The binder covers a largely helical surface on an aconitase X swivel domain-containing protein from Actinomycetes. Leucines and valines form a hydrophobic strip there, with a glutamate, a histidine and a tyrosine toward one end and strands and loops toward the other.

Target sequence: MAAERLRAVGQVAGTAEAEVVRLAEPVSFWGGVGRDGTISDVRHPDRGVGLAGRVLVTTSGRGSSSSSSVLAELIHAGVGPRAIVTSTPDAILVLGALVPALLYGEDVPVVVLAPEDLDRLVTGSRARVVATEREAWVDILT

The starting minibinder, with 63 residues and two helices: QKKIFFDFDDDDDDDEAEEEFKKQAMDLAKKMAKKDGDYPEDFDEDDPAFKDLKEKIEKFFKQ

Predicted complex (target, then binder):
């Protein structure tokens, strides 16, 4: 069974392969995600879902530069997402992933997919996310 | 090695938006390094480790 490849726009370089978590709506890392990388916002439909070591699939980020700080600290602590896939470019998520990569070599790729391609990434599937200086893609694995 | 970074707001001067992102990246990097105890509280912004980070950020925007 051949893997299907989705063309992406890369924002932060890296390569990761992990289980997908597709969020029903954006989450604010500040106030909405706990220190163990689990969604803690009681009003979020994905409350209780762990992001650690997973491919986070979401339309966009939510929040401010404080959310970037929380994301960066989760990545550095080893409990953040292993990759991030969005349908809208999001400076908050890019900043949060970029700093641990540059400062500590903790590479978490961030890529953007067309909305119809984002919808093909479902929770529980596996995906491989690749972003380089010149190209990016997401492989849907079985 | 360079990373692609998006231009989020083209209504303003591209250099201004780029410079603000660089500042946020440096500020966050300093906070992380200080909080983790990797650097002393009074470390210099011209420290070689942050010089390297600054150069990586500059290359990221030059692509």
């Amino acid at each position: 069974m051949a893997a299907e490849r989705l063309r992406a726009v890369g924002q932060v370089a890296g390569t990761a392969e992990a289980e997908v978590v597709r969020l029903a709506e954006p989450v604010s890392f500040w106030g909405g995600v706990g220190r163990d990388g689990t969604i803690s916002d009681v009003r979020h439909p994905d409350r209780g879902v762990g992001l650690a070591g997973r491919v986070l699939v979401t339309t966009s980020g939510r929040g401010s530069s404080s959310s970037s700080s929380v994301l960066a600290e989760l990545i550095h602590a080893g409990v953040g997402p292993r990759a991030i896939v969005t349908s809208t470019p999001d400076a908050i998520l890019v900043l949060g992933a970029l700093v641990p990569a540059l400062l500590y070599g903790e590479d978490v790729p961030v890529v953007v997919l067309a909305p119809e391609d984002l919808d093909r990434l479902v929770t529980g599937s596996r995906a491989r996310v690749v972003a380089t200086e010149r190209e990016a893609w997401v492989d849907i694995l079985t | 090695q360079k990373k692609i970074f998006f231009d989020f707001d083209d209504d303003d001067d591209d250099d201004e938006a780029e410079e603000e992102f660089k500042k946020q990246a440096m500020d966050l990097a300093k906070k992380m390094a200080k909080k983790d105890g990797d650097y002393p509280e009074d470390f210099d912004e011209d420290d070689p480790a942050f010089k390297d980070l600054k150069e990586k950020i500059e290359k990221f925007f030059k692509q």

All structures and outcomes here come from computed predictions of the interface, not from measurements. Each variant is compared with the reference, the best design so far.

## Variant 1: positions 3 and 36

The starting binder receives two mutations, lysine 3 to arginine and aspartate 36 to histidine. Lys3, in the opening loop, rests on target Ala13, while Asp36, in helix 1, hydrogen-bonds to target His76 and Tyr104.

The variant ranks better and becomes the reference. Arg3 makes no lasting contact, but His36 lies against target His76 and Glu73 and hydrogen-bonds to the latter. Replacing a negative charge near that glutamate with a donor plausibly helps, though neither mutation is tested alone.

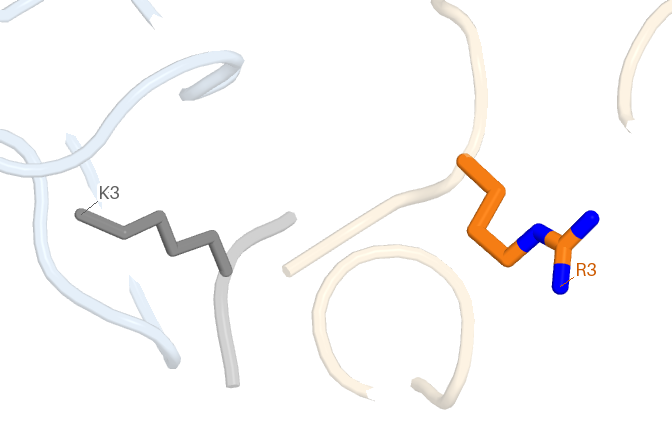
Lysine 3 to arginine, with the old binder laid onto the new pose; old side chains are gray, new ones orange and target residues blue, though none is near enough to draw here. Each close-up shows one of several predicted models, with close polar atoms joined by dashes; the description keeps to bonds found in a majority of the models.

## Variant 2: position 57

In helix 2, the mutation is isoleucine 57 to valine. Ile57 only grazes target Leu102.

This change is predicted to stabilize the complex and is kept. Val57 settles against Leu102, binder Ile4 reaches target Val94, and binder Arg3 gains a backbone hydrogen bond with target Ala13 and a salt bridge with Asp107. The smaller side chain may let the binder seat more closely.

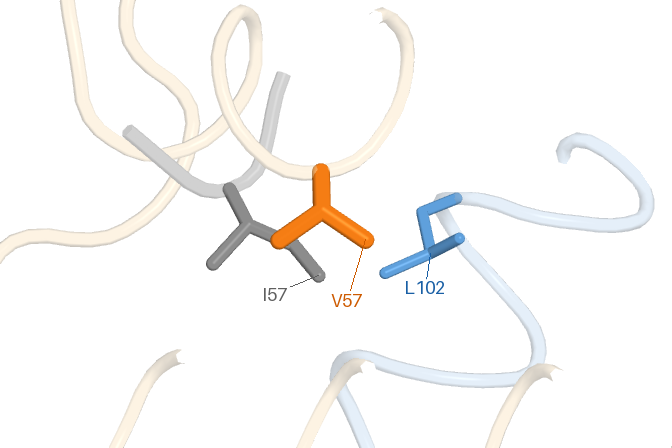
Isoleucine 57 to valine, beside target Leu102.

## Variant 3: positions 5 and 28

Phenylalanine 5 to lysine is paired with leucine 28 to lysine. Loop residue Phe5 contacts target Gly10, Gln11, Ala13, Thr132 and Glu133, with a backbone hydrogen bond to Gln11. Leu28, in helix 1, sits among target Ser68, Ser69, Leu95 and Val99.

The pair is computed to be unfavorable, so the reference stands. The binder shifts, leaving Lys5 just brushing Gln11. Lys28 hydrogen-bonds to target Ser69 and the Ser65 backbone but loses Val99. These bonds may not repay the lost hydrophobic contact and the cost of partly burying a charge.

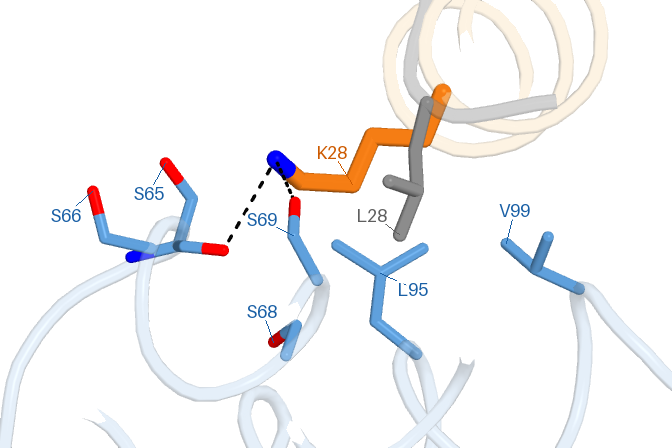
Leucine 28 to lysine, with target Ser65, Ser68, Ser69, Leu95 and Val99.

## Variant 4: positions 21 and 53

Next come phenylalanine 21 to glutamate and leucine 53 to valine. From helix 1, Phe21 covers target Ala91, Val94, Leu95 and Leu98; from helix 2, Leu53 skims target Leu102 and Leu103.

The variant ranks worse and is dropped. In a shifted pose, Val53 meets Leu103, while Glu21 hardly reaches Ala91 and Leu95. A carboxylate is probably a poor partner for this nonpolar patch, although the valine may share the blame.

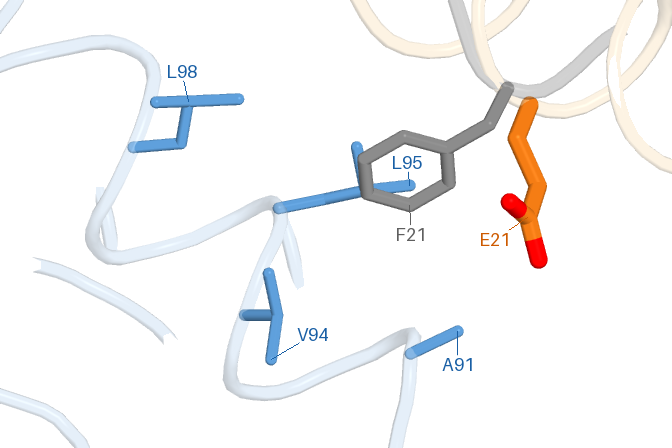
Phenylalanine 21 to glutamate, with target Ala91, Val94, Leu95 and Leu98.

## Variant 5: positions 5 and 21

This variant combines phenylalanine 5 to tyrosine with phenylalanine 21 to alanine. In the reference, Phe5 lies by target Gln11 and Glu133, and Phe21 covers the patch around target Leu95.

Together the mutations are expected to enhance affinity, and both carry forward. The binder moves: Tyr5 now meets target Ser64, and Ala21 keeps only a trace of contact with Leu95. Binder Gln24, Ala29 and Tyr39 gain contacts with target Ser65, Val99 and Leu103, respectively. Giving up a large side chain may permit a better overall fit, but the two mutations' effects cannot be separated.

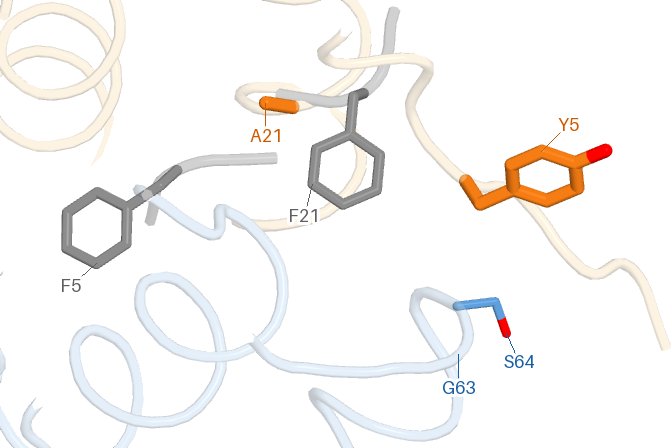
Phenylalanine 5 to tyrosine and phenylalanine 21 to alanine, with target Gly63 and Ser64 and the old binder laid onto the new pose.

## Variant 6: positions 30 and 38

The mutations are lysine 30 to isoleucine and aspartate 38 to leucine. Lys30, in helix 1, has no regular target partner. Asp38, in the loop between the helices, touches and hydrogen-bonds to target Tyr104.

The result is computed to be favorable and becomes the reference. Ile30 also stays off the target, whereas Leu38 nestles against Leu103 and Tyr104, suggesting that nonpolar contact here is worth more than the hydrogen bond. The pose changes again: binder Ala29 reaches target Leu103, Phe60 reaches target Leu98, and Lys56 hydrogen-bonds to the backbone of target Leu102.

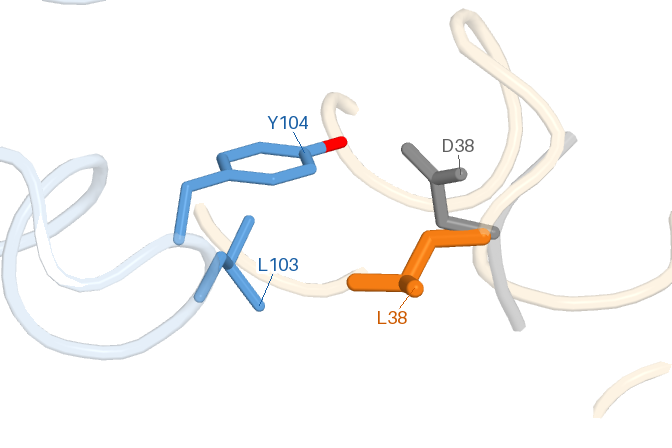
Aspartate 38 to leucine, beside target Leu103 and Tyr104.

## Variant 7: positions 35 and 60

Lysine 35 to leucine accompanies phenylalanine 60 to leucine. Lys35, in helix 1, forms a salt bridge with target Glu73, and Phe60, in helix 2, lies across target Val94 and Leu98.

This variant ranks far worse and is discarded. Its modelled pose is too uncertain for new contacts to be read. Removing both a charge pair and an aromatic contact is a plausible cause.

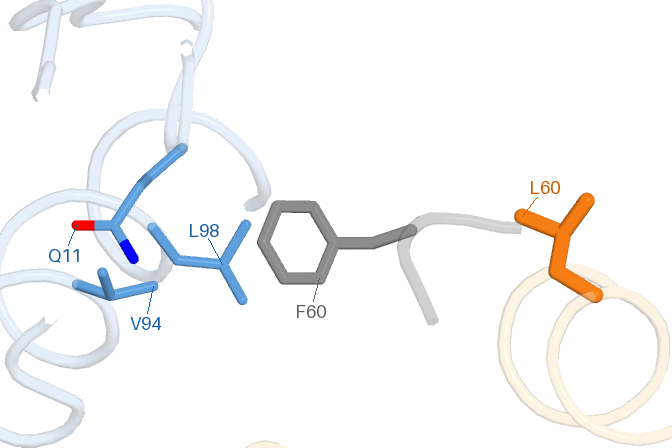
Phenylalanine 60 to leucine, laid onto the reference pose near target Gln11, Val94 and Leu98.

## Variant 8: positions 6 and 61

Here the changes are phenylalanine 6 to tyrosine and phenylalanine 61 to isoleucine. Loop residue Phe6 lightly brushes target Val94, while Phe61, in helix 2, has no persistent target contact.

The pair is predicted to destabilize the complex greatly and is not kept. Tyr6 leans on Val94, Ile61 remains off the interface, and binder Gln63 loses target Glu133. These small differences do not explain so large a drop.

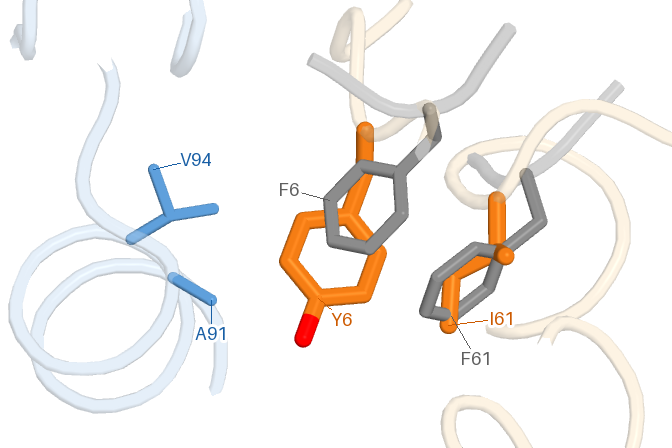
Phenylalanine 6 to tyrosine and phenylalanine 61 to isoleucine, with target Ala91 and Val94.

## Variant 9: positions 6 and 21

Phenylalanine 6 to tyrosine now comes with alanine 21 to methionine. Phe6 sits at the edge of target Val94, and Ala21 no longer holds any target contact.

Affinity is expected to fall sharply, and the reference stays. Tyr6 has no stable partner, while Met21 covers target Ala91, Val94 and Leu95. The binder shifts, gaining some contacts but losing those of Lys56, Phe60 and Gln63 with target Leu102, Leu98 and Glu133. Refilling this patch may pull helix 2 out of position.

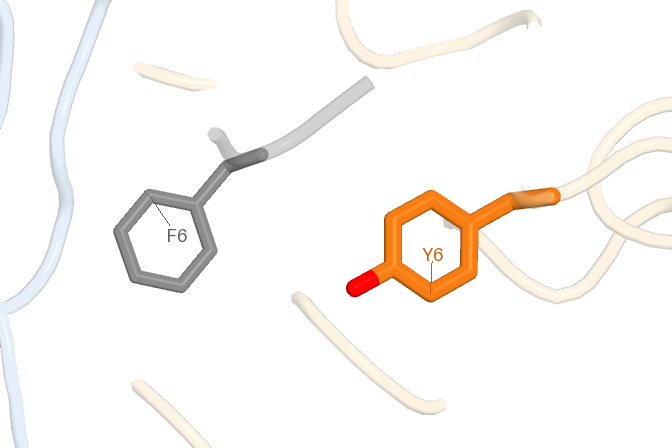
Phenylalanine 6 to tyrosine, with the old binder laid onto the new pose and no target residue near enough to draw.

## Variant 10: positions 35 and 60

Lysine 35 to aspartate is combined with phenylalanine 60 to methionine. Lys35 pairs with target Glu73, and Phe60 spans target Val94 and Leu98.

The combination is computed to be strongly unfavorable and is set aside. Asp35 puts a negative charge beside Glu73. Met60 touches target Leu98 and Leu102 but not Val94, and binder Lys56 loses its hydrogen bond. Charge repulsion is a likely contributor, perhaps compounded by the changes along helix 2.

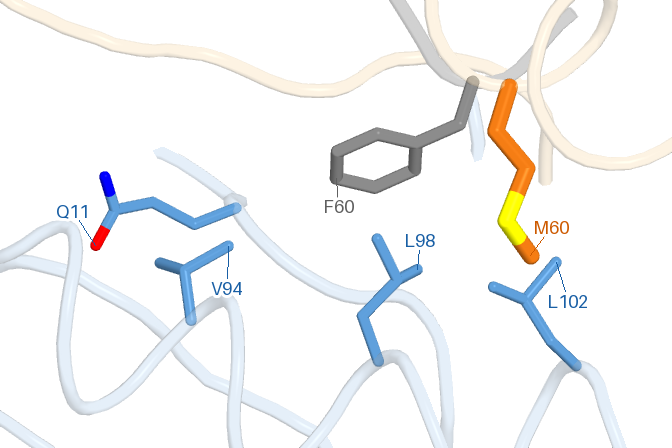
Phenylalanine 60 to methionine, with target Gln11, Val94, Leu98 and Leu102.

## Variant 11: positions 5 and 36

This pair is tyrosine 5 to glutamine and histidine 36 to tyrosine. In the current pose Tyr5 rests on target Val94, while His36 touches target His76 and hydrogen-bonds to Glu73.

The variant ranks far below the reference, which is retained. No reliable pose emerges. Tyrosine may be too bulky to reproduce the histidine's bond, and glutamine may cover Val94 poorly, but both ideas are conjecture.

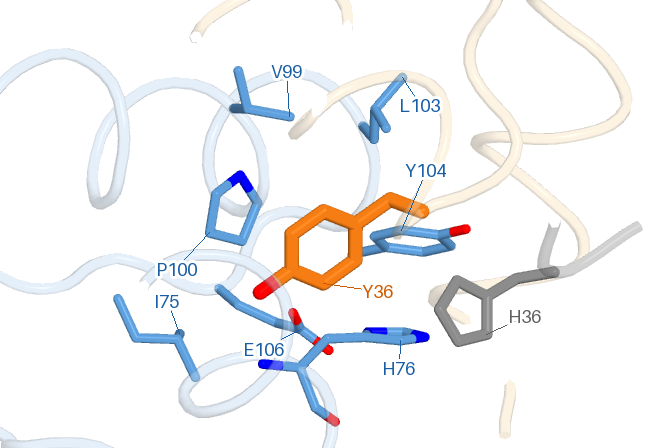
Histidine 36 to tyrosine, laid onto the reference pose near target His76, Leu103 and Tyr104.

## Variant 12: position 38

A single mutation, leucine 38 to isoleucine, alters the loop residue that contacts target Leu103 and Tyr104.

It is predicted to destabilize the complex markedly, so leucine stays. Ile38 keeps Tyr104 but loses Leu103, and the bond from binder Lys56 to target Leu102 disappears. Because the two side chains are isomers, shape is the likely cause: branching nearer the backbone seems to prevent one residue from covering both partners.

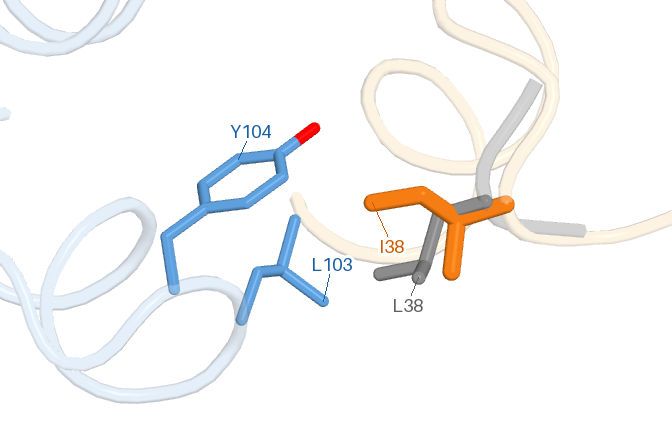
Leucine 38 to isoleucine, beside target Leu103 and Tyr104.

## Variant 13: position 6

Phenylalanine 6 to tyrosine is now made alone, at a position that only grazes target Val94.

It ranks about the same, and the reference is unchanged. Tyr6 makes no consistent contact. This neutral result points to Ile61 and Met21 as the likely causes of the losses in variants 8 and 9. Phe61 might support the binder's own fold, though its target contacts cannot show that.

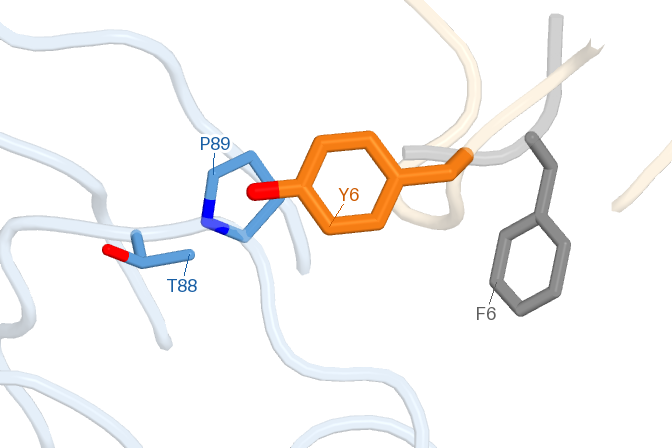
Phenylalanine 6 to tyrosine, with target Thr88 and Pro89 and the old binder laid onto the new pose.

## Variant 14: position 59

Lysine 59 to arginine changes a helix 2 residue in marginal contact with target Glu133.

The mutation is computed to be roughly neutral and is not adopted. Arg59 finds no lasting partner, while binder Leu53 gains contact with target Leu102. Exchanging positive side chains at the rim probably matters little.

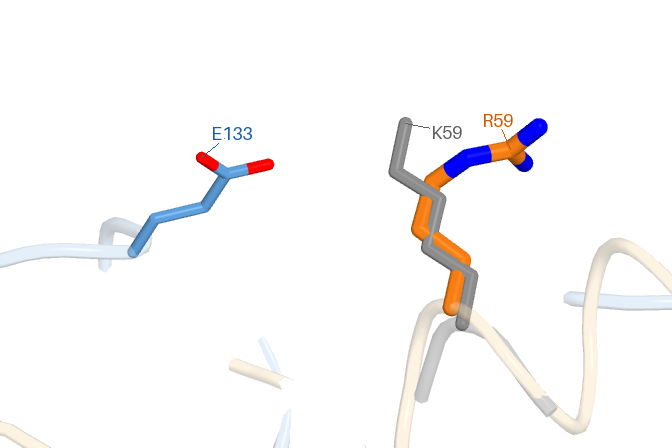
Lysine 59 to arginine, near target Glu133.

## Variant 15: positions 33 and 53

Alanine 33 to serine joins leucine 53 to valine. Ala33, in helix 1, sits against target Leu103, and Leu53 skims target Leu102 and Leu103.

The pair is expected to reduce affinity substantially and is rejected. Val53 contacts Leu103, but Ser33 only brushes Leu103 and Tyr104. Binder Ala29, Met32 and Phe60 lose target Val99, Leu103 and Val94, respectively. A hydroxyl may disturb this close nonpolar fit, although Val53 also appears in unfavorable variant 4 and could contribute.

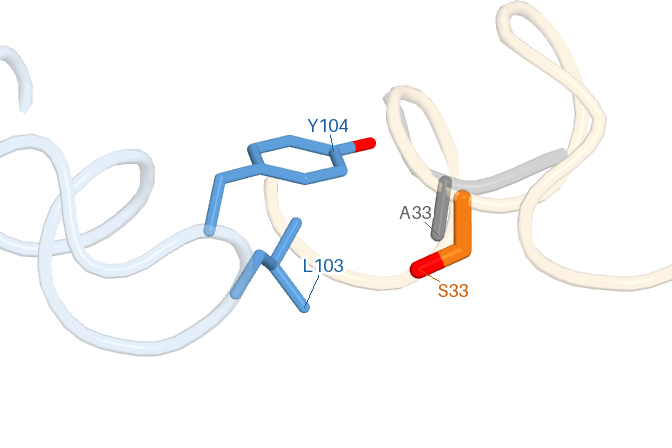
Alanine 33 to serine, with target Leu103 and Tyr104.

## Variant 16: positions 3 and 38

Arginine 3 to glutamine is made together with leucine 38 to isoleucine. Arg3 has faint contact with target Gly10 and Gln11, and Leu38 covers target Leu103 and Tyr104.

The variant ranks far worse and is not carried forward. Gln3 scarcely reaches Gly10, Ile38 again misses Leu103, and binder Lys56 again loses its hydrogen bond. Given variant 12, the isoleucine is probably enough to explain the result.

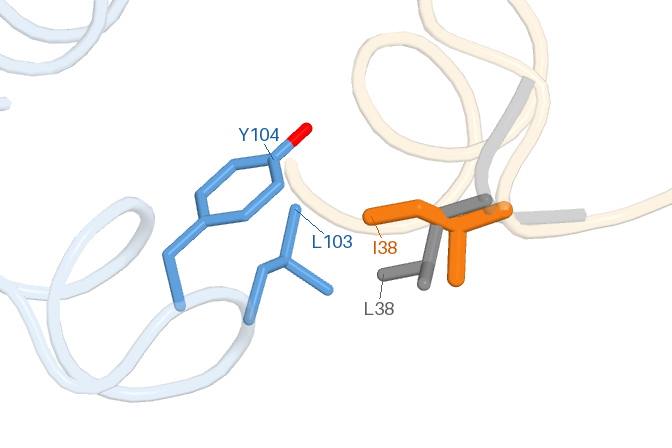
Leucine 38 to isoleucine, with target Leu103 and Tyr104.

## What the target wants

The best design is variant 6, which ranks far better than the start and has a confidently predicted interface. It carries Arg3, Tyr5, Ala21, Ile30, His36, Leu38 and Val57.

Final sequence: QKRIYFDFDDDDDDDEAEEEAKKQAMDLAIKMAKKHGLYPEDFDEDDPAFKDLKEKVEKFFKQ

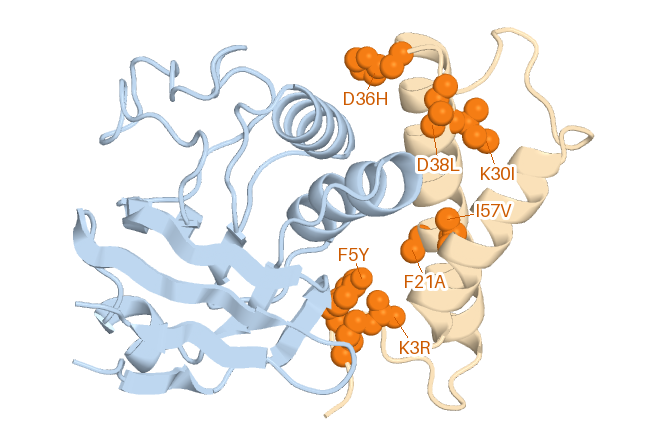
The final complex, with the target pale blue, the binder pale orange and side chains that differ from the start as orange spheres.

The predictions favor a closely fitted nonpolar face over the target's hydrophobic strip. Binder Leu28, Ala29, Met32 and Ala33 together cover target Leu95, Val99 and Leu103, and Leu38 spans target Leu103 and Tyr104. The binder's aromatic Tyr5 and Phe60 meet target Val94, with Phe60 also reaching Leu98. Around this core, the predictions favor a positive Lys35 and a hydrogen-bonding His36 facing target Glu73, and Lys56 as a donor to the backbone of target Leu102.

The clearest thing to avoid is isoleucine at binder position 38. Evidence from paired mutations also favors keeping position 21 small in this pose, retaining Phe61, and avoiding charge at 28, a polar group at 33 or an acid at 35. Conservative changes at 6 and 59 are predicted to matter little.